The starting design is a 92-residue minibinder that lays a sheet of strands, with its adjoining loops, across the helices of a DUF4145 domain-containing protein from Acholeplasma laidlawii. All structures and outcomes here are computed from models of the interface, not measured.

Target sequence: MSTPTSLELNYLTATLLLNYYNNKVEKKHKKTKDSVSEFRIKHPAYIDVPMSMMHLSIICARELYEAKQRDGLQEADWLRLRELRNSIAHAVKKEDQEIRFIATSEEVFTILNKLNKHLYDKYNLDTNKTWQAHIKNYYKDLDRY

Starting binder sequence: MEPKEITKEQAREIVKIVKEYGISTDKSPPLKDDAEVLGMFIAPLYEGLYAVLISYKDGDRNRTILYFVPKEELKSTDLSSLFVLGGYRVKR

Structure prediction before any mutation:
């Protein structure tokens, strides 16, 4: 029986966190008539926290790459994740970081979703009782914060 | 959720914890004891680990380092209320 490595579990958990907050952002945004840019300006916590979670998810993915656990993405995708993170990190002003985060986040999510699908398929995570219990408990704990 | 402010002393305590009990897989140089911390992001991960993402100045450069810290080491501190999911800025 194949099981995910500790690095893979940390990565997957980081993406659970990211998905949790993206869903909150989407629900809140849908209740307004604001554009995405207007919404994020009015609600800076909905930018800072998801940006940090995306950053964490990319770093956790990078740890997989450095540990030679590179299955699931093409080399170009691994490189693209690094480029997108660096573009945000190299912004001099915080406003520029936020603009770059907004501009790049969909592409980052597309790549991370490929990796997540690969890992879910590789380990049959949809039927893995330990992992499914972790998801349930993790989201339950997040609701308490 | 709005980033919370922490003092320079609180940031130094967190640095002490992550350097003593944390595991960093980043190839970056270790965080110096006197590093000027700009901010942090703290989040629970798998099996009792917390991610502590630290933004700091290294000379004229802003840098980021990630530590994985056992949850038990965070609970034993006076700062346990700060080791909840959130972003933190260091007071200037």

At the centre, binder Phe41 rests against target Leu17, Ser52 and Met53, while binder Ala51, Leu53, Thr64 and Leu66 cover target His55, Leu56 and Ile59. Binder Leu45 lies on target Asn10 and Ala14, binder Tyr46 meets target Leu9, Trp131 and His134, and binder Leu85 sits among target Leu17, Tyr21 and Tyr145. In a more polar patch, binder Thr25 hydrogen-bonds to target Glu63. This design is the initial lead.

Round 1 puts aspartate in place of Ala43, tryptophan in place of Leu66 and phenylalanine in place of Leu85. The result is a far poorer predicted binder, with no reliable placement on the target. Ala43 lay near target Leu17 and Leu56, an unwelcoming setting for a charge, and both binder leucines were already in contact where larger rings must now fit. Buried charge or crowding could be responsible.

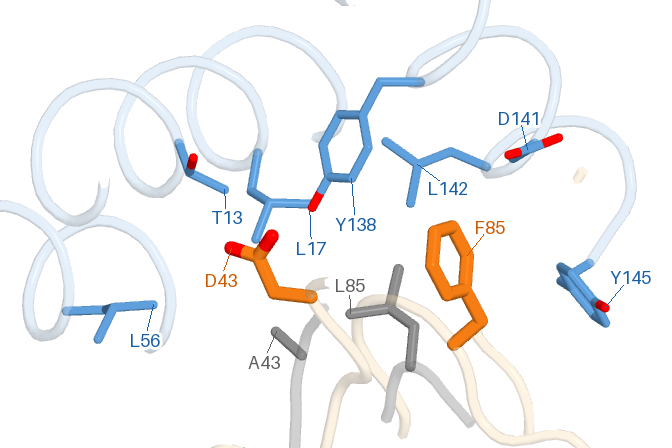
Phenylalanine in place of Leu85 and aspartate in place of Ala43, with old side chains gray, new ones orange and target residues, including Leu17, Leu56 and Tyr145, blue. Throughout, dashed lines are the polar contacts of just the one model drawn; some don't hold up in repeat predictions, and the text doesn't count them.

Round 2 tries tyrosine in place of Leu45, tyrosine in place of Leu49 and methionine in place of Ala51, giving a much poorer predicted binder. The original residues lay by target Asn10, Ala14 and Leu56. All three grow, which may hold the sheet off the helices, but the new pose is too uncertain to tell.

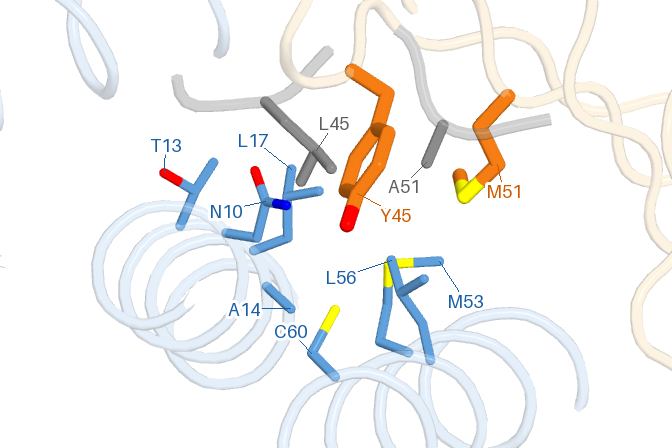
Tyrosine in place of Leu45 and methionine in place of Ala51, with target Asn10, Ala14 and Leu56.

With arginine in place of Leu45 and isoleucine in place of Leu66, round 3 yields a poorer predicted binder. No dependable pose emerges. Arginine brings charge to the spot by target Asn10 and Ala14, while isoleucine branches closer to the backbone than leucine and may fit target Leu56 and Ile59 less well.

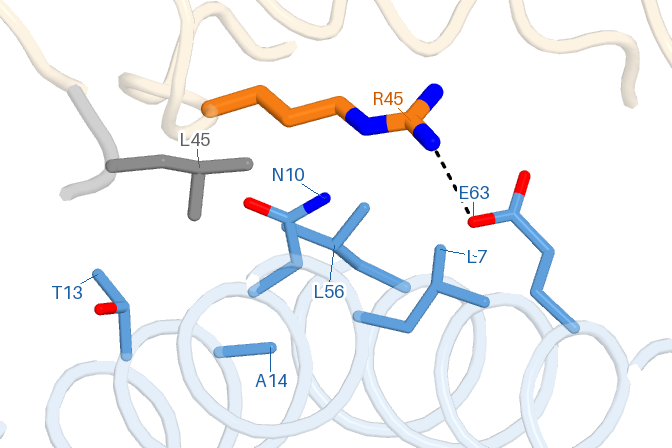
Arginine in place of Leu45, with target Asn10, Thr13 and Ala14.

Round 4 introduces arginine in place of Phe41 and valine in place of Leu45. This is a far poorer predicted binder, and its position on the target is unresolved. A charged group probably suits target Leu17 and Met53 badly, and the shorter valine may lose leucine's reach to target Asn10 and Ala14.

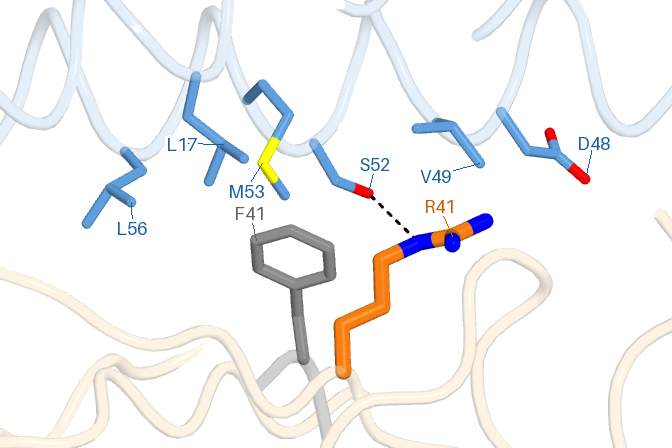
Arginine in place of Phe41, with target Leu17, Ser52 and Met53.

In round 5, serine in place of Asn62 and tyrosine in place of Phe83 leave predicted binding about the same. Neither position holds a consistent target contact before or after, which fits the outcome. The starting design remains the current lead.

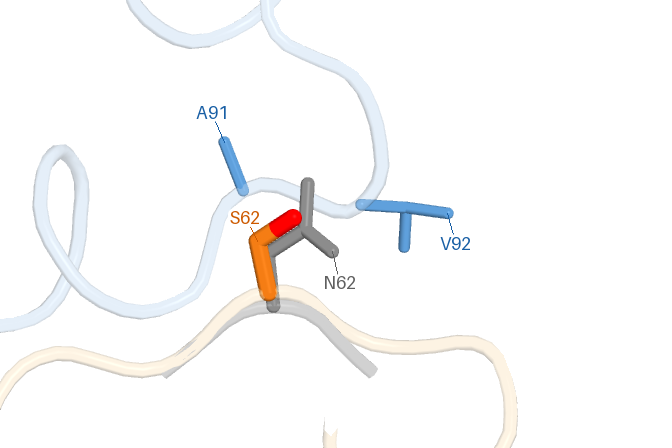
Serine in place of Asn62, with target Ala91 and Val92 and the old binder laid onto the new pose.

Round 6 puts phenylalanine in place of Ile17, leucine in place of Phe41 and lysine in place of Arg61. The design is a better predicted binder and becomes the current lead. Leu41 keeps target Ser52 and Met53 but gives up target Leu17, while binder positions 17 and 61 make no lasting contact. Binder Thr64 gains a hydrogen bond to target Arg85. A smaller residue at 41 may let the sheet settle differently, although the three substitutions cannot be separated.

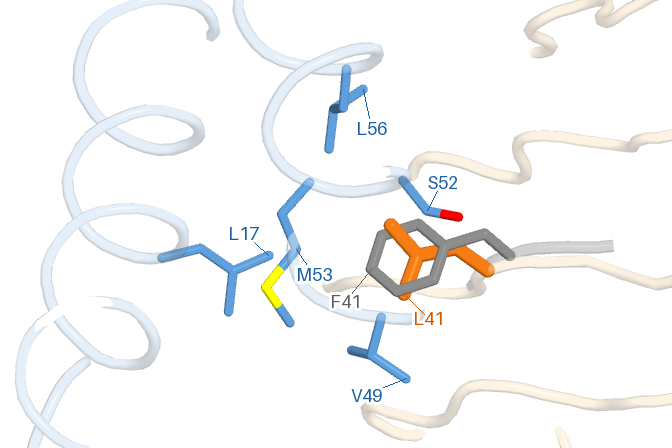
Leucine in place of Phe41, with target Leu17, Ser52 and Met53.

Round 7 tries glycine in place of Val84 and methionine in place of Gly87, producing a better predicted binder. Position 84 gives up most of its contact with target Tyr145, but Met87 reaches target Asp48, Val49 and Ser52, where glycine offered nothing. Binder Leu41 also picks up target Leu56, and binder Leu53 closes on target His55 and Leu56. The added coverage plausibly outweighs the loss, and both substitutions are carried forward.

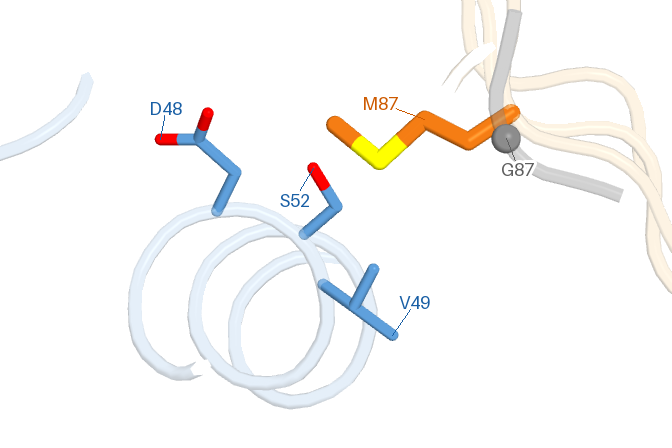
Methionine in place of Gly87, with target Asp48, Val49 and Ser52.

Glutamate in place of Asp26 and phenylalanine in place of Leu85 make the round 8 design a far poorer predicted binder. Glu26 gains target Ile59 and a salt bridge to target Arg85, and Phe85 adds target Met53 and Leu142 to leucine's contacts. However, binder Met1, Pro44 and Leu53 lose their packing against target Val49, Tyr138 and His55, respectively. The local gains may come at the expense of the wider fit.

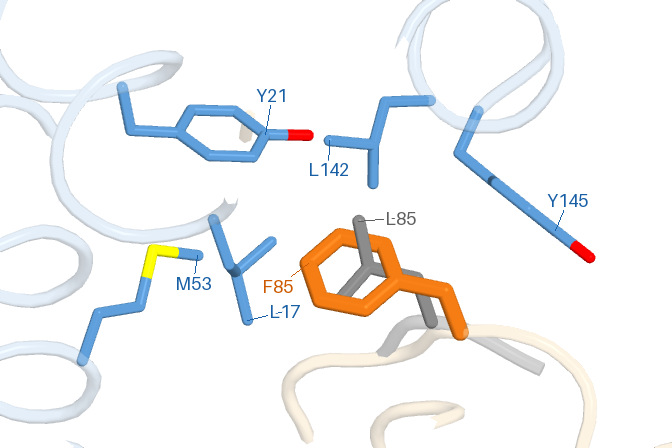
Phenylalanine in place of Leu85, with target Leu17, Tyr21, Met53, Leu142 and Tyr145.

Round 9 uses alanine in place of Leu41 and methionine in place of Leu49. The outcome is a much poorer predicted binder. Alanine holds none of leucine's contacts with target Ser52, Met53 and Leu56, while position 49 only grazes target Asn10 either way. A gap at the centre is the likely cost, and new contacts with target Thr13 and Glu63 do not repay it.

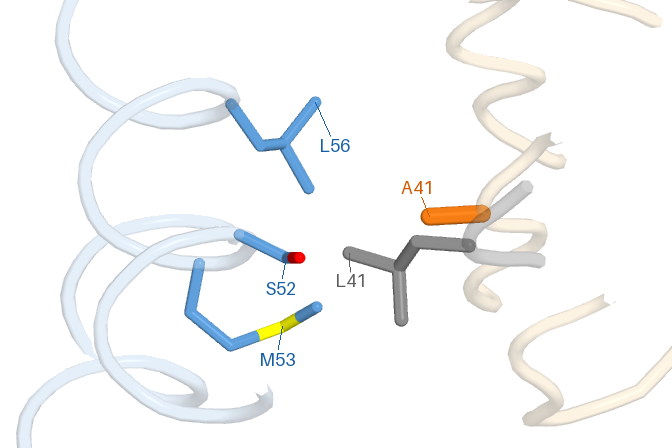
Alanine in place of Leu41, with target Ser52, Met53 and Leu56.

Round 10, with arginine in place of Phe68 and phenylalanine in place of Leu85, gives a poorer predicted binder. Arg68 makes a new salt bridge with target Glu63, and Phe85 trades target Tyr21 for Met53 and Leu142. Binder Leu41 loses target Leu56, and binder Leu53 exchanges target His55 for Ser52. As in round 8, a ring at 85 accompanies disturbed packing elsewhere, suggesting that it is too bulky.

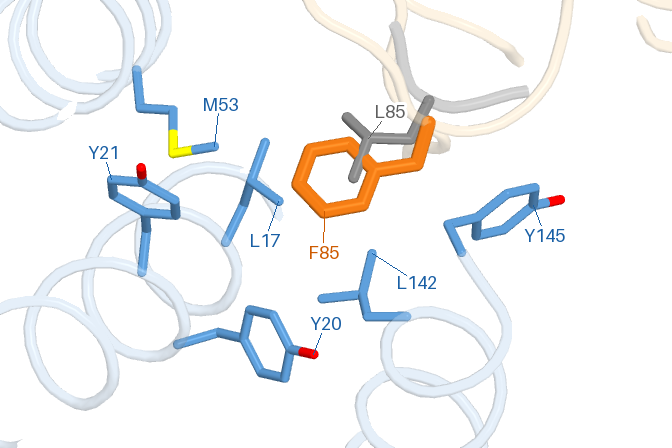
Phenylalanine in place of Leu85, with target Leu17, Tyr21, Met53 and Tyr145.

Round 11 puts isoleucine in place of Leu41 and leucine in place of Ala51. This variant is a far poorer predicted binder and cannot be placed with confidence. Both original residues touch target Leu56, so altered branching at one and extra bulk at the other may crowd the same spot, even though both remain hydrophobic.

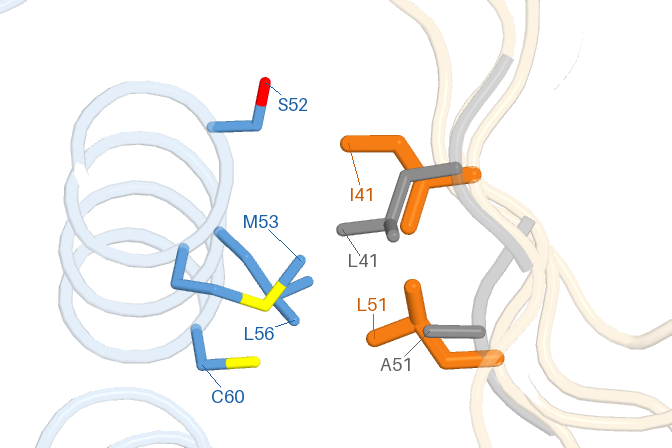
Isoleucine in place of Leu41 and leucine in place of Ala51, with target Ser52, Met53 and Leu56.

In round 12, alanine in place of Thr25 and methionine in place of Leu49 give a better predicted binder. Ala25 still touches target Glu63 but loses threonine's hydrogen bond. A backbone hydrogen bond now links binder Asp26 to that glutamate, despite their like charges, and binder Phe68 also settles against it. Met49 rests on target Asn10, though binder Leu41 loses target Leu56. Methionine also appeared in round 9, where the loss at 41 may have masked any benefit. Both substitutions enter the current lead.

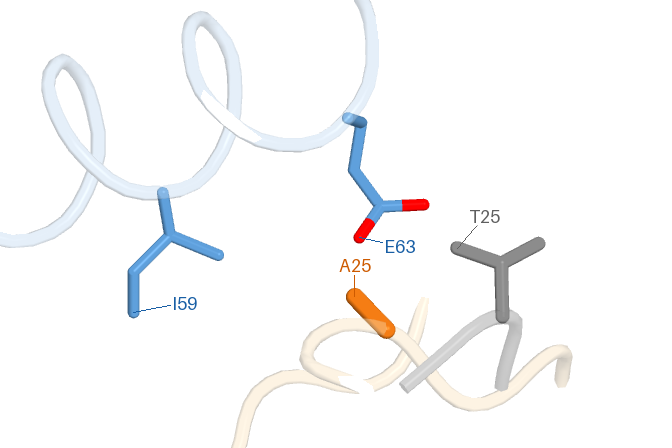
Alanine in place of Thr25, with target Ile59 and Glu63.

Round 13 combines aspartate in place of Thr64, threonine in place of Gly84 and alanine in place of Leu85. A much poorer predicted binder results. Asp64 hydrogen-bonds to target His55 but drops threonine's packing there and the backbone bond to target Arg85. Neither 84 nor 85 now holds the target, and the lost coverage of target Leu17, Tyr21 and Tyr145 is probably part of the cost.

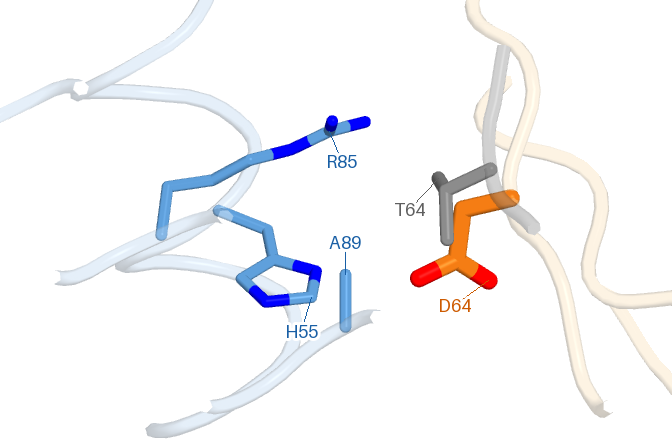
Aspartate in place of Thr64, with target His55, Arg85 and Ala89.

With histidine in place of Tyr46 and arginine in place of Leu53, the round 14 design is a far poorer predicted binder. The smaller ring retains target Leu9, Asn10 and His134 but loses Trp131. Arg53 hydrogen-bonds to target Ser52 and His55 while leaving Leu56, and binder Pro44, Thr64 and Met87 also shed contacts. The new polar bonds seem a poor exchange for nonpolar packing.

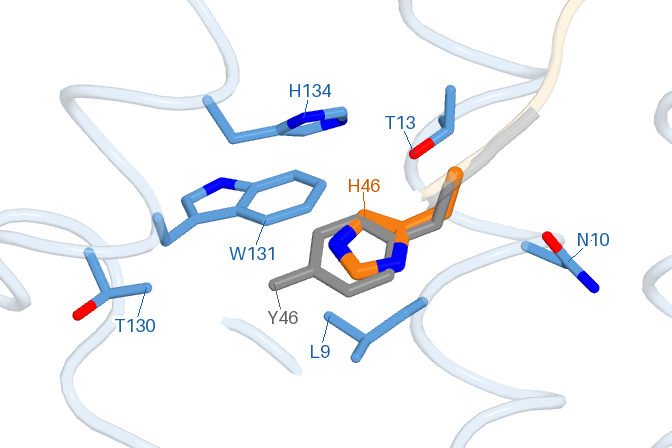
Histidine in place of Tyr46, with target Leu9, Asn10, Trp131 and His134.

Round 15 tries serine in place of Leu85 and lysine in place of Met87, yielding a much poorer predicted binder. Ser85 keeps only target Tyr145. Lys87 forms a salt bridge with target Asp48 and a hydrogen bond to target Ser52, but loses target Val49 and approaches the like-charged target Lys94. Both positions surrender hydrophobic contact, which may explain the decline.

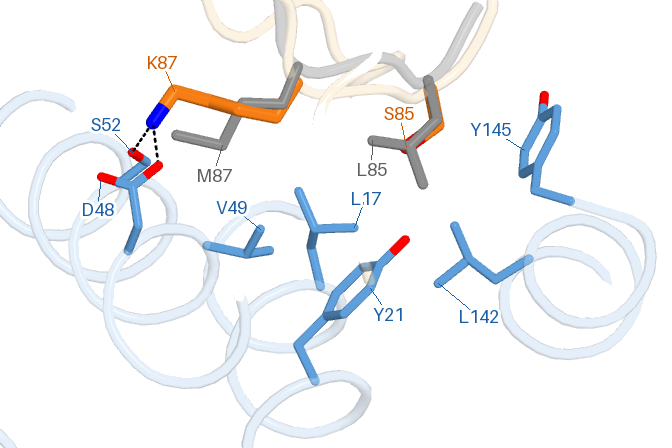
Serine in place of Leu85 and lysine in place of Met87, with target Leu17, Asp48, Ser52 and Tyr145.

Round 16 puts threonine in place of Ala25, methionine in place of Leu41 and phenylalanine in place of Leu53. Together they make a far poorer predicted binder. Met41 keeps leucine's partners, and Phe53 adds target Ile59. Thr25 touches target Glu63 without regaining its hydrogen bond, binder Asp26 loses its own bond there, and binder Thr64 leaves target His55. These modest shifts do not clearly explain so large a drop.

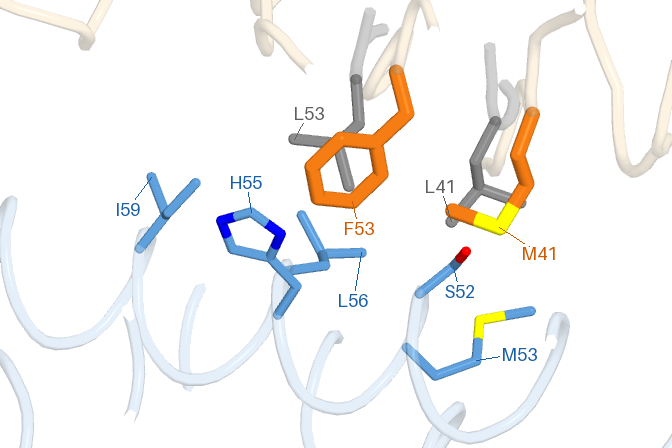
Phenylalanine in place of Leu53 and methionine in place of Leu41, with target Met53, His55, Leu56 and Ile59.

Phenylalanine in place of Tyr46 and aspartate in place of Ser55 give a comparable predicted binder in round 17. Phe46 preserves all of tyrosine's contacts, including target Trp131, suggesting that the hydroxyl is dispensable. Binder position 55 stays out of regular contact, and binder Met87 loses target Asp48 and Ser52 without evident cost. The current lead is unchanged.

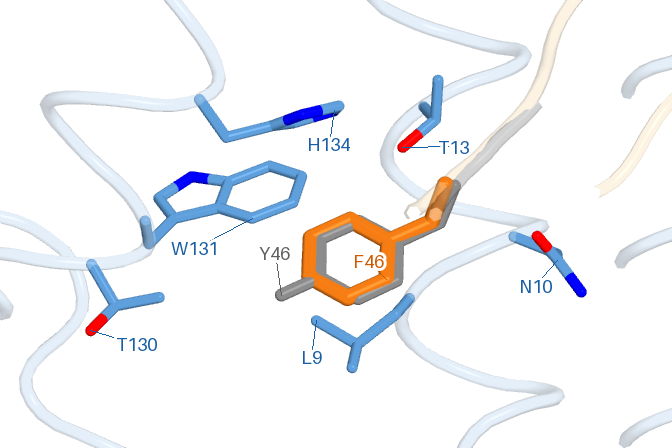
Phenylalanine in place of Tyr46, with target Leu9, Trp131 and His134.

Round 18 introduces phenylalanine in place of Leu41 and glutamate in place of Met87. The design is a much poorer predicted binder. Phe41 regains target Leu17, but Glu87 replaces all of methionine's packing with a hydrogen bond to target Ser52. A carboxylate near target Asp48 is probably unfavorable, though the restored ring may share the blame.

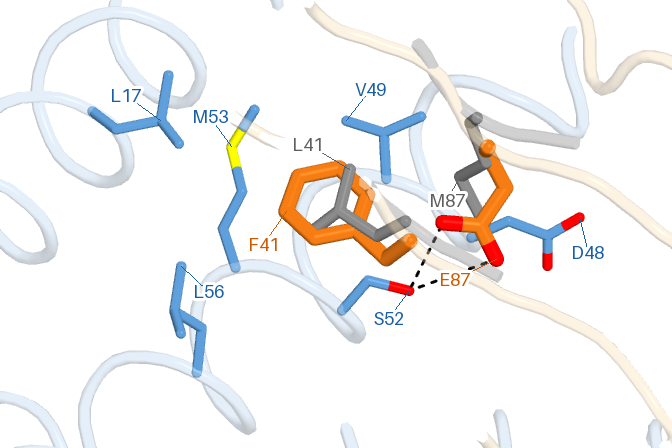
Phenylalanine in place of Leu41 and glutamate in place of Met87, with target Leu17, Asp48, Val49 and Ser52.

In round 19, serine in place of Tyr46, leucine in place of Phe68 and valine in place of Leu85 produce a far poorer predicted binder. Ser46 hydrogen-bonds to target Asn10 but no longer reaches target Trp131 or His134. Leu68 leaves target Cys60 and Glu63, and Val85 swaps target Leu17 for Leu142. Shrinking all three side chains likely removes more packing than the new contacts can replace.

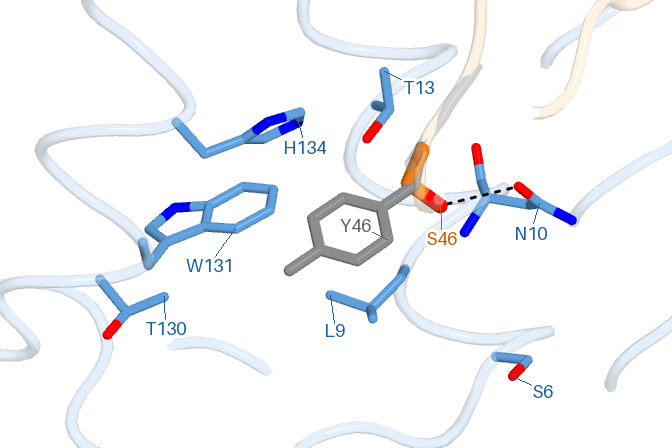
Serine in place of Tyr46, with target Leu9, Asn10, Trp131 and His134.

The best design overall is that of round 12, a far better predicted binder than the start, with a confidently modelled interface. It carries the substituted residues Phe17, Ala25, Leu41, Met49, Lys61, Gly84 and Met87.

Final binder sequence: MEPKEITKEQAREIVKFVKEYGISADKSPPLKDDAEVLGMLIAPLYEGMYAVLISYKDGDKNRTILYFVPKEELKSTDLSSLFGLGMYRVKR

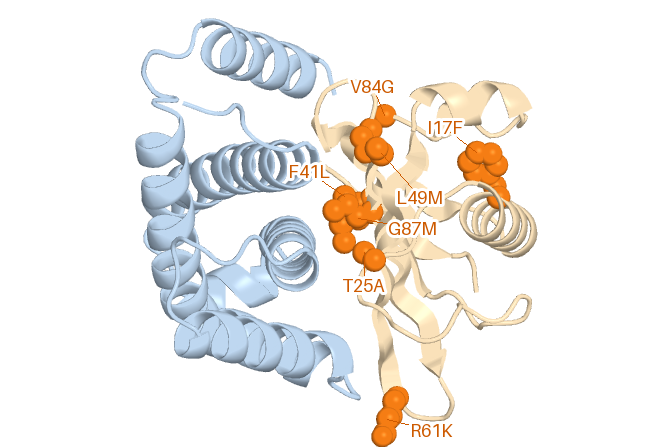
The whole final complex, with the target pale blue, the binder pale orange and side chains that differ from the start as orange spheres.

Against this target, the predictions favor closely sized nonpolar side chains, although every substitution came with others and each preference is an inference. At the centre they favor leucine at binder position 41, against target Ser52 and Met53, with a small Ala51 and leucines at 53 and 66 covering target His55, Leu56 and Ile59. Binder position 85 does best as leucine among target Leu17, Tyr21 and Tyr145, and position 87 as methionine reaching target Val49. Binder position 46 appears to need a tyrosine or phenylalanine ring against target Trp131. Around these, the favored arrangement has binder Ala25 and Phe68 on target Glu63, and binder Leu45 and Met49 on target Asn10.

The predictions discourage charge at binder positions 41, 43, 45, 53 and 87, extra bulk at 51, 66 and 85, and truncation at 41, 46 and 85. A new salt bridge or hydrogen bond is not expected to improve binding when it costs the binder its hydrophobic fit.